# Shaping a nanobody against a tail fiber assembly protein

The surface this nanobody covers consists of a helical face and an adjoining loop near the C-terminus of its target, a tail fiber assembly protein from *Atlantibacter hermannii*. Every structure and outcome here is a computed prediction, not a laboratory measurement.

Target sequence: MKYAIIENGVVTNIVMWDGQVEGEANPFEGLKLIQVNDEQIGIGYTVKKGNFQPPLPSKEQLVTQAMENKQHLIESVSQYVNNKQWPSKLALGRLNNEEKEAFNKWLDYLDELTKIDPSSSPDIEWPKEPQQQ

Starting nanobody: QVQLQESGGGLVQAGGSLRLSCTASGRTSRILAMGWFRQAPGKDREFVAAISWYSGSTDNAGSVKGRFTISRDNAKNTVYLQMNSLKPEDTAVYYCAARKSIERRRAEDYDYWGQGTQVTVSS

Predicted starting complex, target first:
Amino acid sequence: MKYAIIENGVVTNIVMWDGQVEGEANPFEGLKLIQVNDEQIGIGYTVKKGNFQPPLPSKEQLVTQAMENKQHLIESVSQYVNNKQWPSKLALGRLNNEEKEAFNKWLDYLDELTKIDPSSSPDIEWPKEPQQQ
Amino acid sequence: QVQLQESGGGLVQAGGSLRLSCTASGRTSRILAMGWFRQAPGKDREFVAAISWYSGSTDNAGSVKGRFTISRDNAKNTVYLQMNSLKPEDTAVYYCAARKSIERRRAEDYDYWGQGTQVTVSS
């Protein structure tokens, strides 16, 4: 069984133990143990009134998350634009004025996304998505 | 991959207020927006409101504009729907939903769904 060792409201260790103390001294005597079934609970988690919470993300983790989010947004918008076939239709003169305006708005959005600096986490001002009709 | 858990439904008198919550867990890094749909008996699911995960831009159906406010707490992976000035016609099962795509309002644009929470507004 998986147990979390708790010190000052924080998980400091994870141990596998059968819970038995028969015949031998308790190997964890004096320690606060809480049995955990969730495989995600680990060192650094906090616990309050029996509820486990993950540790706060570090600056480096926030920057990495922002980089991944930026890339995901750019990929998603690029795929959306390509699924509309706007680049090919523009090249062949097949876009009407409303479609050209929409394409420009999404290109402007991509330009703003490209300017995002993930190292500014958590103080990133994400651009607003264009209106869709 | 993503689990959505609603809470906050219940019975309320017309003119009253309720606040719904929806918490996302699992692999949430690809979510672009979260929102709410509702389904009254015998009707199709209808869009209620959505909020962009990154920009915080909101989109509200006309039927709830000015009465419902959607908000988010990204640190908790949670969105909220504050429902004020409730009317009997707001009675429905409310579903939390999340999407990974740019499309916004149709139910088929949403990839993940909660189990639903009943909201009943009595006259």

Numbering is sequential along each chain, without an antibody numbering scheme. Initially, the binder's CDR1 rests on target H72 and L73, CDR2 spans target N69 and the loop around W126, and CDR3 reaches target V77, Y80 and W106. Each design is compared with the baseline, the best sequence up to that point.

## 1. Y54L + S55D

The predicted effect of Y54L + S55D, both in CDR2, is favorable for binding. Leucine keeps tyrosine's packing against target N69 and W126 but loses the N69 hydrogen bond and the L73 contact. D55 still touches target W126 and K128, and its backbone now hydrogen-bonds to K128. It also bonds to the backbone of target E129, despite their like charges.

Elsewhere, binder S29 gains a backbone hydrogen bond to target N69, while binder S52 and R104 lose bonds to the target loop. A closer fit of D55 to that loop may outweigh the losses. This design becomes the baseline.

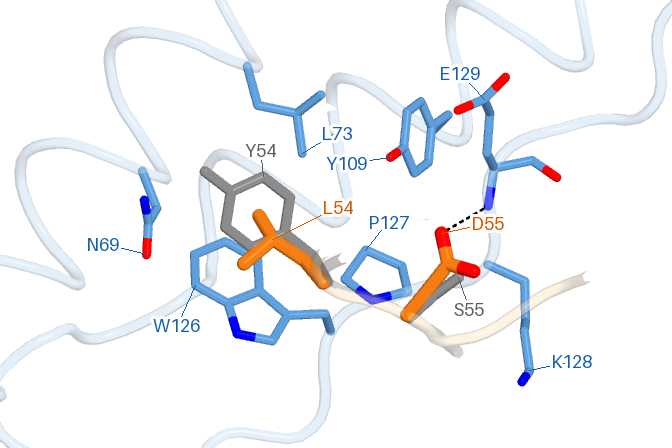
Y54L + S55D near target N69, W126, K128 and E129, with old side chains gray, new ones orange and target residues blue. Each close-up shows one of several predicted models, with close polar atoms joined by dashes; a bond that most other predictions lack is treated as absent in the text.

## 2. I102P + E103L

With I102P + E103L in CDR3, the nanobody is predicted to bind far more weakly than the baseline. I102 normally nestles against target S76, V77, Y80 and W106, with a backbone hydrogen bond to Q132, which E103 only grazes. The variant has no reliable pose. Proline restricts the backbone and lacks an amide hydrogen, so it may distort CDR3. Both mutations are discarded.

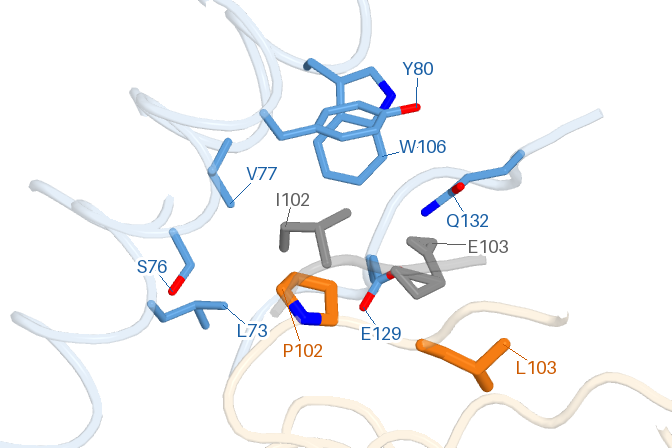
I102P + E103L laid onto the earlier pose, near target V77, Y80, W106 and Q132.

## 3. S57T + K100E + A107V

In the S57T + K100E + A107V variant, the modelled hold on the target is stronger. In CDR2, T57 brushes target K128, as serine does, and also E129. In CDR3, E100 preserves lysine's backbone hydrogen bond to target H72, and position 107 still makes no lasting contact. Binder R30 gains a hydrogen bond to H72, which may help, but the mutated residues' own contacts explain little. All three carry forward.

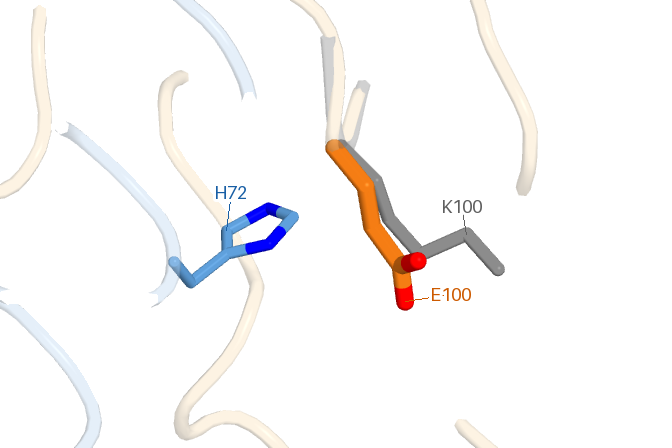
K100E beside target H72.

## 4. R30I + L54H

R30I + L54H has a strongly unfavorable effect on predicted binding. In CDR1, arginine lies against target H72 and hydrogen-bonds through both side chain and backbone; isoleucine retains only the backbone bond. H54 touches target N69 and W126, like leucine. Binder S52 regains its bond to target E129, while binder S29 loses its bond to N69. Losing arginine's long, polar side chain is a plausible cause, though histidine may contribute. The baseline stands.

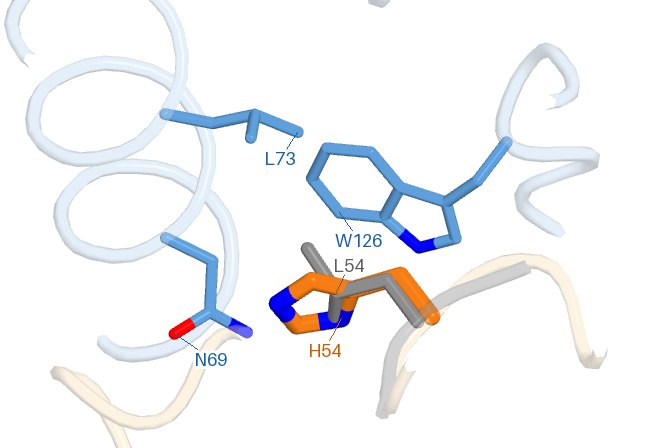
L54H near target N69, L73 and W126.

## 5. S29R + E103Y + R104H

S29R + E103Y + R104H is expected to bind much more weakly than the baseline. Beforehand, S29 in CDR1 hydrogen-bonds to target E68 and N69, while E103 and R104 in CDR3 lean on target Y80 and Q132, respectively. Afterward, no dependable pose emerges. With two loops altered together, the cause cannot be located, and the set is dropped.

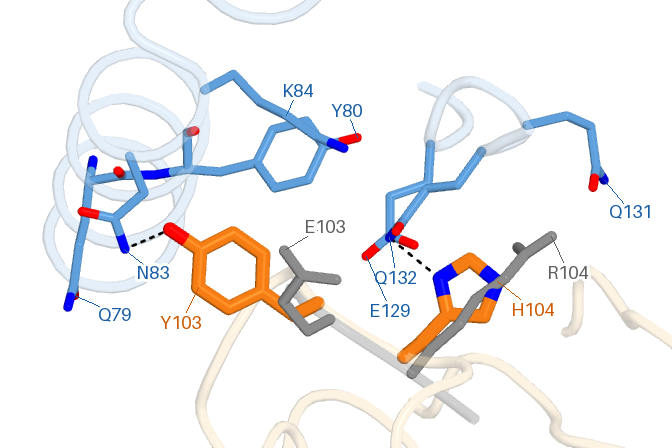
E103Y + R104H near target Y80, E129 and Q132.

## 6. R30Y + L32Q + L54Y

In the R30Y + L32Q + L54Y variant, the predicted hold is far weaker. The mutations replace CDR1's contacts with target H72 and L73, and restore the original tyrosine beside N69 and W126. The resulting pose is too uncertain to interpret. Polar glutamine may suit target L73 poorly, and tyrosine may not reproduce arginine's bonding to H72. None is retained.

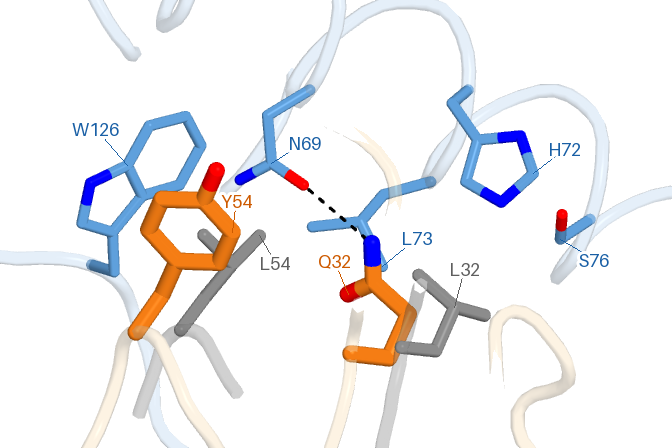
L32Q + L54Y near target N69, H72, L73 and W126.

## 7. D55S + E100K

The double reversion D55S + E100K is computed to be unfavorable for binding. S55 keeps only the contact with target W126, giving up aspartate's interactions with K128 and E129. K100 makes the same backbone bond to target H72 as glutamate, and binder S29 loses its bond to N69. The changes suggest that aspartate secures the target loop better, although the charge reversal at 100 could also matter. The baseline is kept.

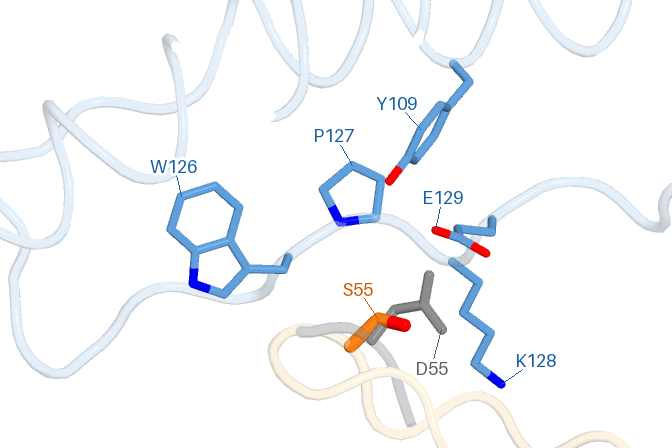
D55S near target W126, K128 and E129.

## 8. D55G + I102F

With D55G + I102F, predicted binding falls below the baseline. Glycine retains just the backbone bond to target K128. Phenylalanine keeps isoleucine's packing and extends it to target L73, Y109 and E129, but loses the backbone bond to Q132.

Binder S52, L54 and T57 gain contacts, while binder S29 and E100 lose their backbone bonds to target N69 and H72. The larger ring may shift the nanobody, or the missing aspartate may outweigh the added packing. Neither mutation is adopted.

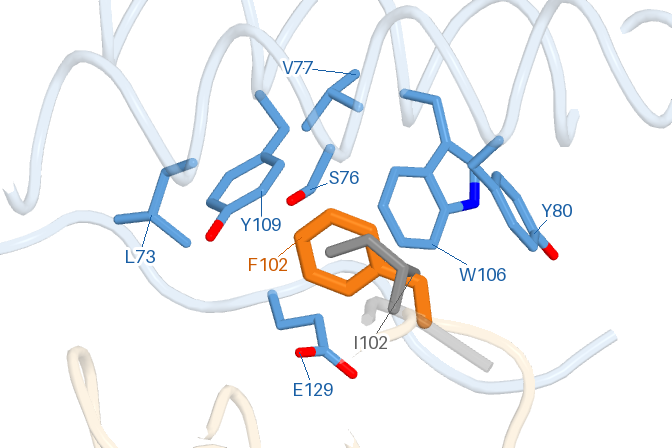
I102F among target L73, V77, Y80, W106 and Y109.

## 9. S29H + R104P

In the S29H + R104P variant, the expected hold is much weaker. The mutations replace the serine bonded to target E68 and N69 and the arginine resting on Q132, and the binder can no longer be placed with confidence. Histidine might crowd the helix, or proline might bend CDR3 unfavorably. The baseline is unchanged.

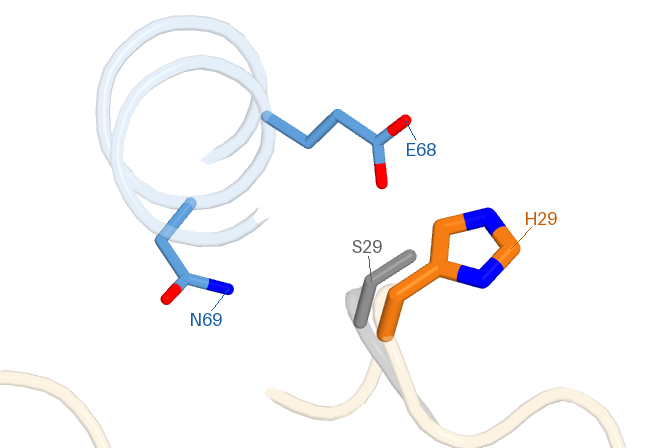
S29H laid onto the earlier pose, beside target E68 and N69.

## 10. L32V + D55N

The modelled effect of L32V + D55N is unfavorable. Valine, shorter than leucine, still touches target L73 but no longer reaches H72. Asparagine preserves packing on target W126 and K128, but trades aspartate's hydrogen bonds to K128 and E129 for one to the P127 backbone. Removing the like charge near E129 is not enough to improve this pair, perhaps because fit matters more. Both are set aside.

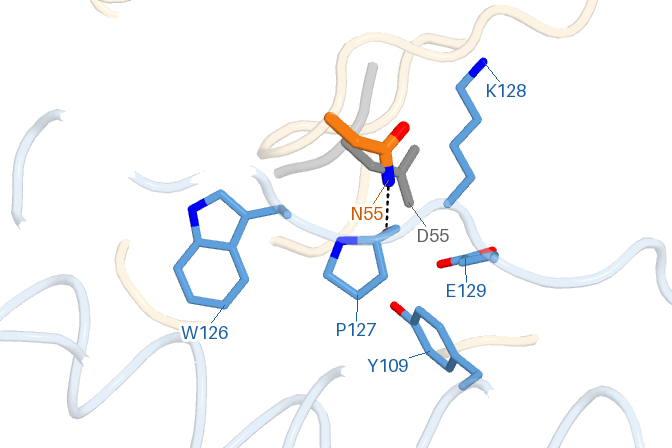
D55N near target W126, P127, K128 and E129.

## 11. S52Y + L54F + T57F

S52Y + L54F + T57F is predicted to bind far less tightly than the baseline. In the baseline, S52 and T57 only skim the target loop near E129, and L54 lies against target N69 and W126. The variant yields no trustworthy pose. Three aromatic rings may be too bulky for this part of CDR2, and they are not kept.

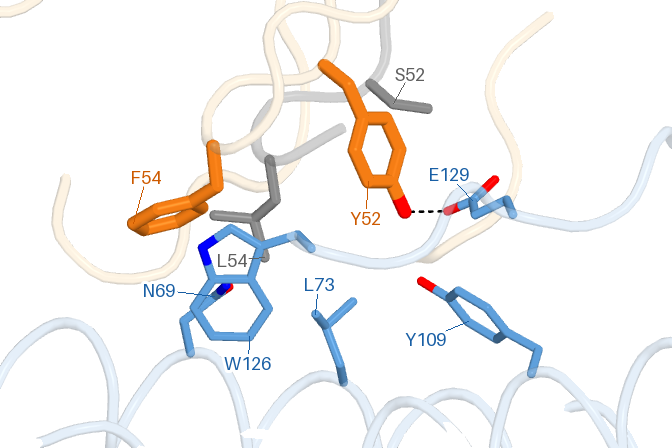
S52Y + L54F near target N69, W126 and E129.

## 12. S29N + R99N

In the S29N + R99N variant, the computed hold is stronger. N29 only grazes target E68 and N69, where serine forms hydrogen bonds. Position 99, in CDR3, has no persistent target contact before or after. Binder I102 also loses its packing on target S76, and binder R104 its packing on Q132. These contacts do not explain the gain; an indirect effect on loop shape is possible. This design becomes the baseline.

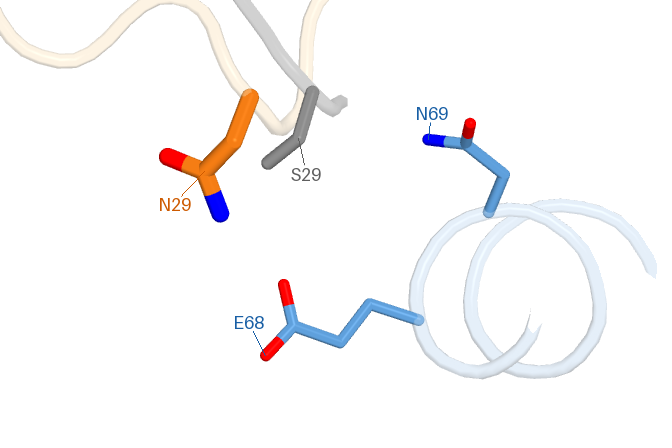
S29N beside target E68 and N69.

## 13. L54Q + D55E

L54Q + D55E is unfavorable for predicted binding. Glutamine keeps leucine's contact with target W126 but loses N69. Glutamate still touches target K128, yet loses aspartate's W126 packing and hydrogen bonds, and sits near the like charge of target E129. Its extra methylene may spoil the fit, suggesting that negative charge alone is insufficient. The baseline remains.

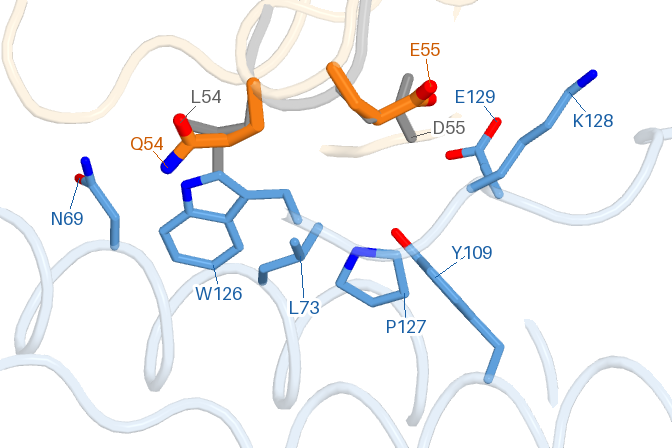
L54Q + D55E near target N69, W126, K128 and E129.

## 14. L32M + S52N

With L32M + S52N, the nanobody is expected to bind more weakly than the baseline. Methionine covers target H72 and L73, like leucine, and N52 adds a hydrogen bond to target E129, which serine does not steadily touch. Binder I102 gains packing and a backbone bond at target S76, but binder R30 loses its backbone bond to H72. That loss may outweigh the additions, and the pair is left out.

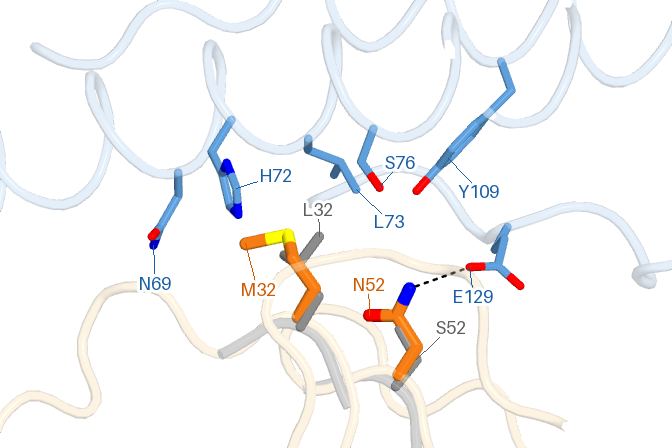
L32M + S52N near target H72, L73 and E129.

## 15. S52K + L54K + G56R

In the S52K + L54K + G56R variant, the modelled hold is far weaker. Long cationic side chains replace a serine without steady contacts, the leucine against target N69 and W126, and a glycine grazing target K128. No convincing pose results. Crowding, repulsion from K128 or lost glycine flexibility could each contribute. The mutations are not carried forward.

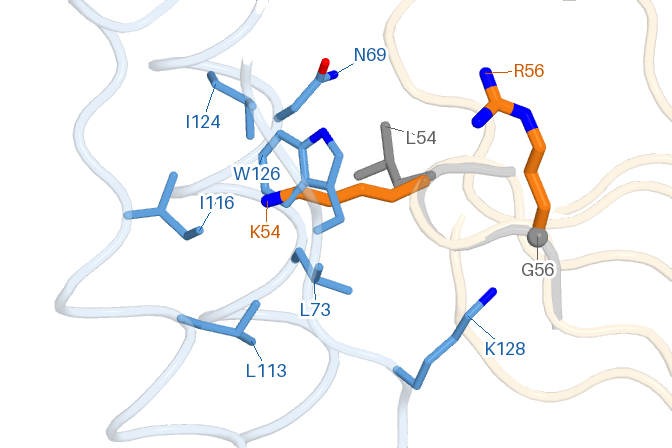
L54K + G56R laid onto the earlier pose, near target N69, W126 and K128.

## What this target wants from a binder

Design 12 is the best overall, combining S29N + Y54L + S55D + S57T + R99N + K100E + A107V. Its predicted binding is far better than the starting nanobody's, and its interface is modelled with moderate confidence.

Final nanobody: QVQLQESGGGLVQAGGSLRLSCTASGRTNRILAMGWFRQAPGKDREFVAAISWLDGTTDNAGSVKGRFTISRDNAKNTVYLQMNSLKPEDTAVYYCAANESIERRRVEDYDYWGQGTQVTVSS

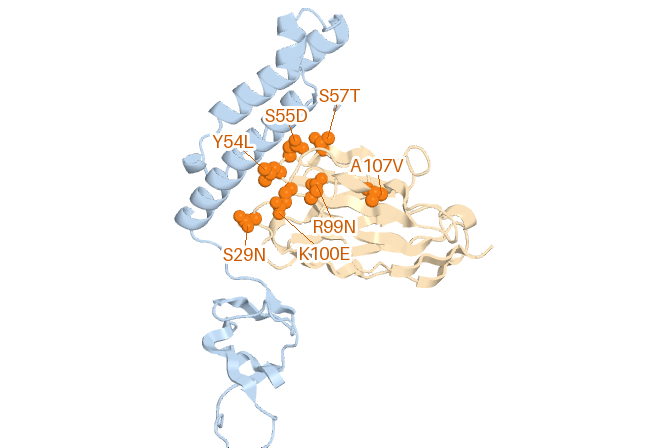
The final complex, with the target pale blue, the binder pale orange and side chains that differ from the start shown as orange spheres.

Because mutations always come in groups, the preferences at individual positions are inferences. Along the target helix, the predictions favor a long hydrogen-bonding side chain, binder R30, against H72, supported by the backbone of binder E100. Binder L32 supplies a nonpolar side chain long enough to cover both H72 and L73.

At the target loop, they favor binder L54 packed between N69 and W126, followed by the short, acidic D55, which bonds to K128 and the E129 backbone. In CDR3, they favor the branched, hydrophobic I102 against target V77, Y80 and W106, with its backbone bonded to Q132. Beside it, binder E103 rests on target Y80, and binder R104 forms a salt bridge with target E129.

The predictions argue against clusters of aromatic or positive residues in CDR2, proline at binder positions 102 or 104, and replacing R30 or D55. Extra contacts alone do not ensure better predicted binding, especially when backbone hydrogen bonds to target H72 are lost.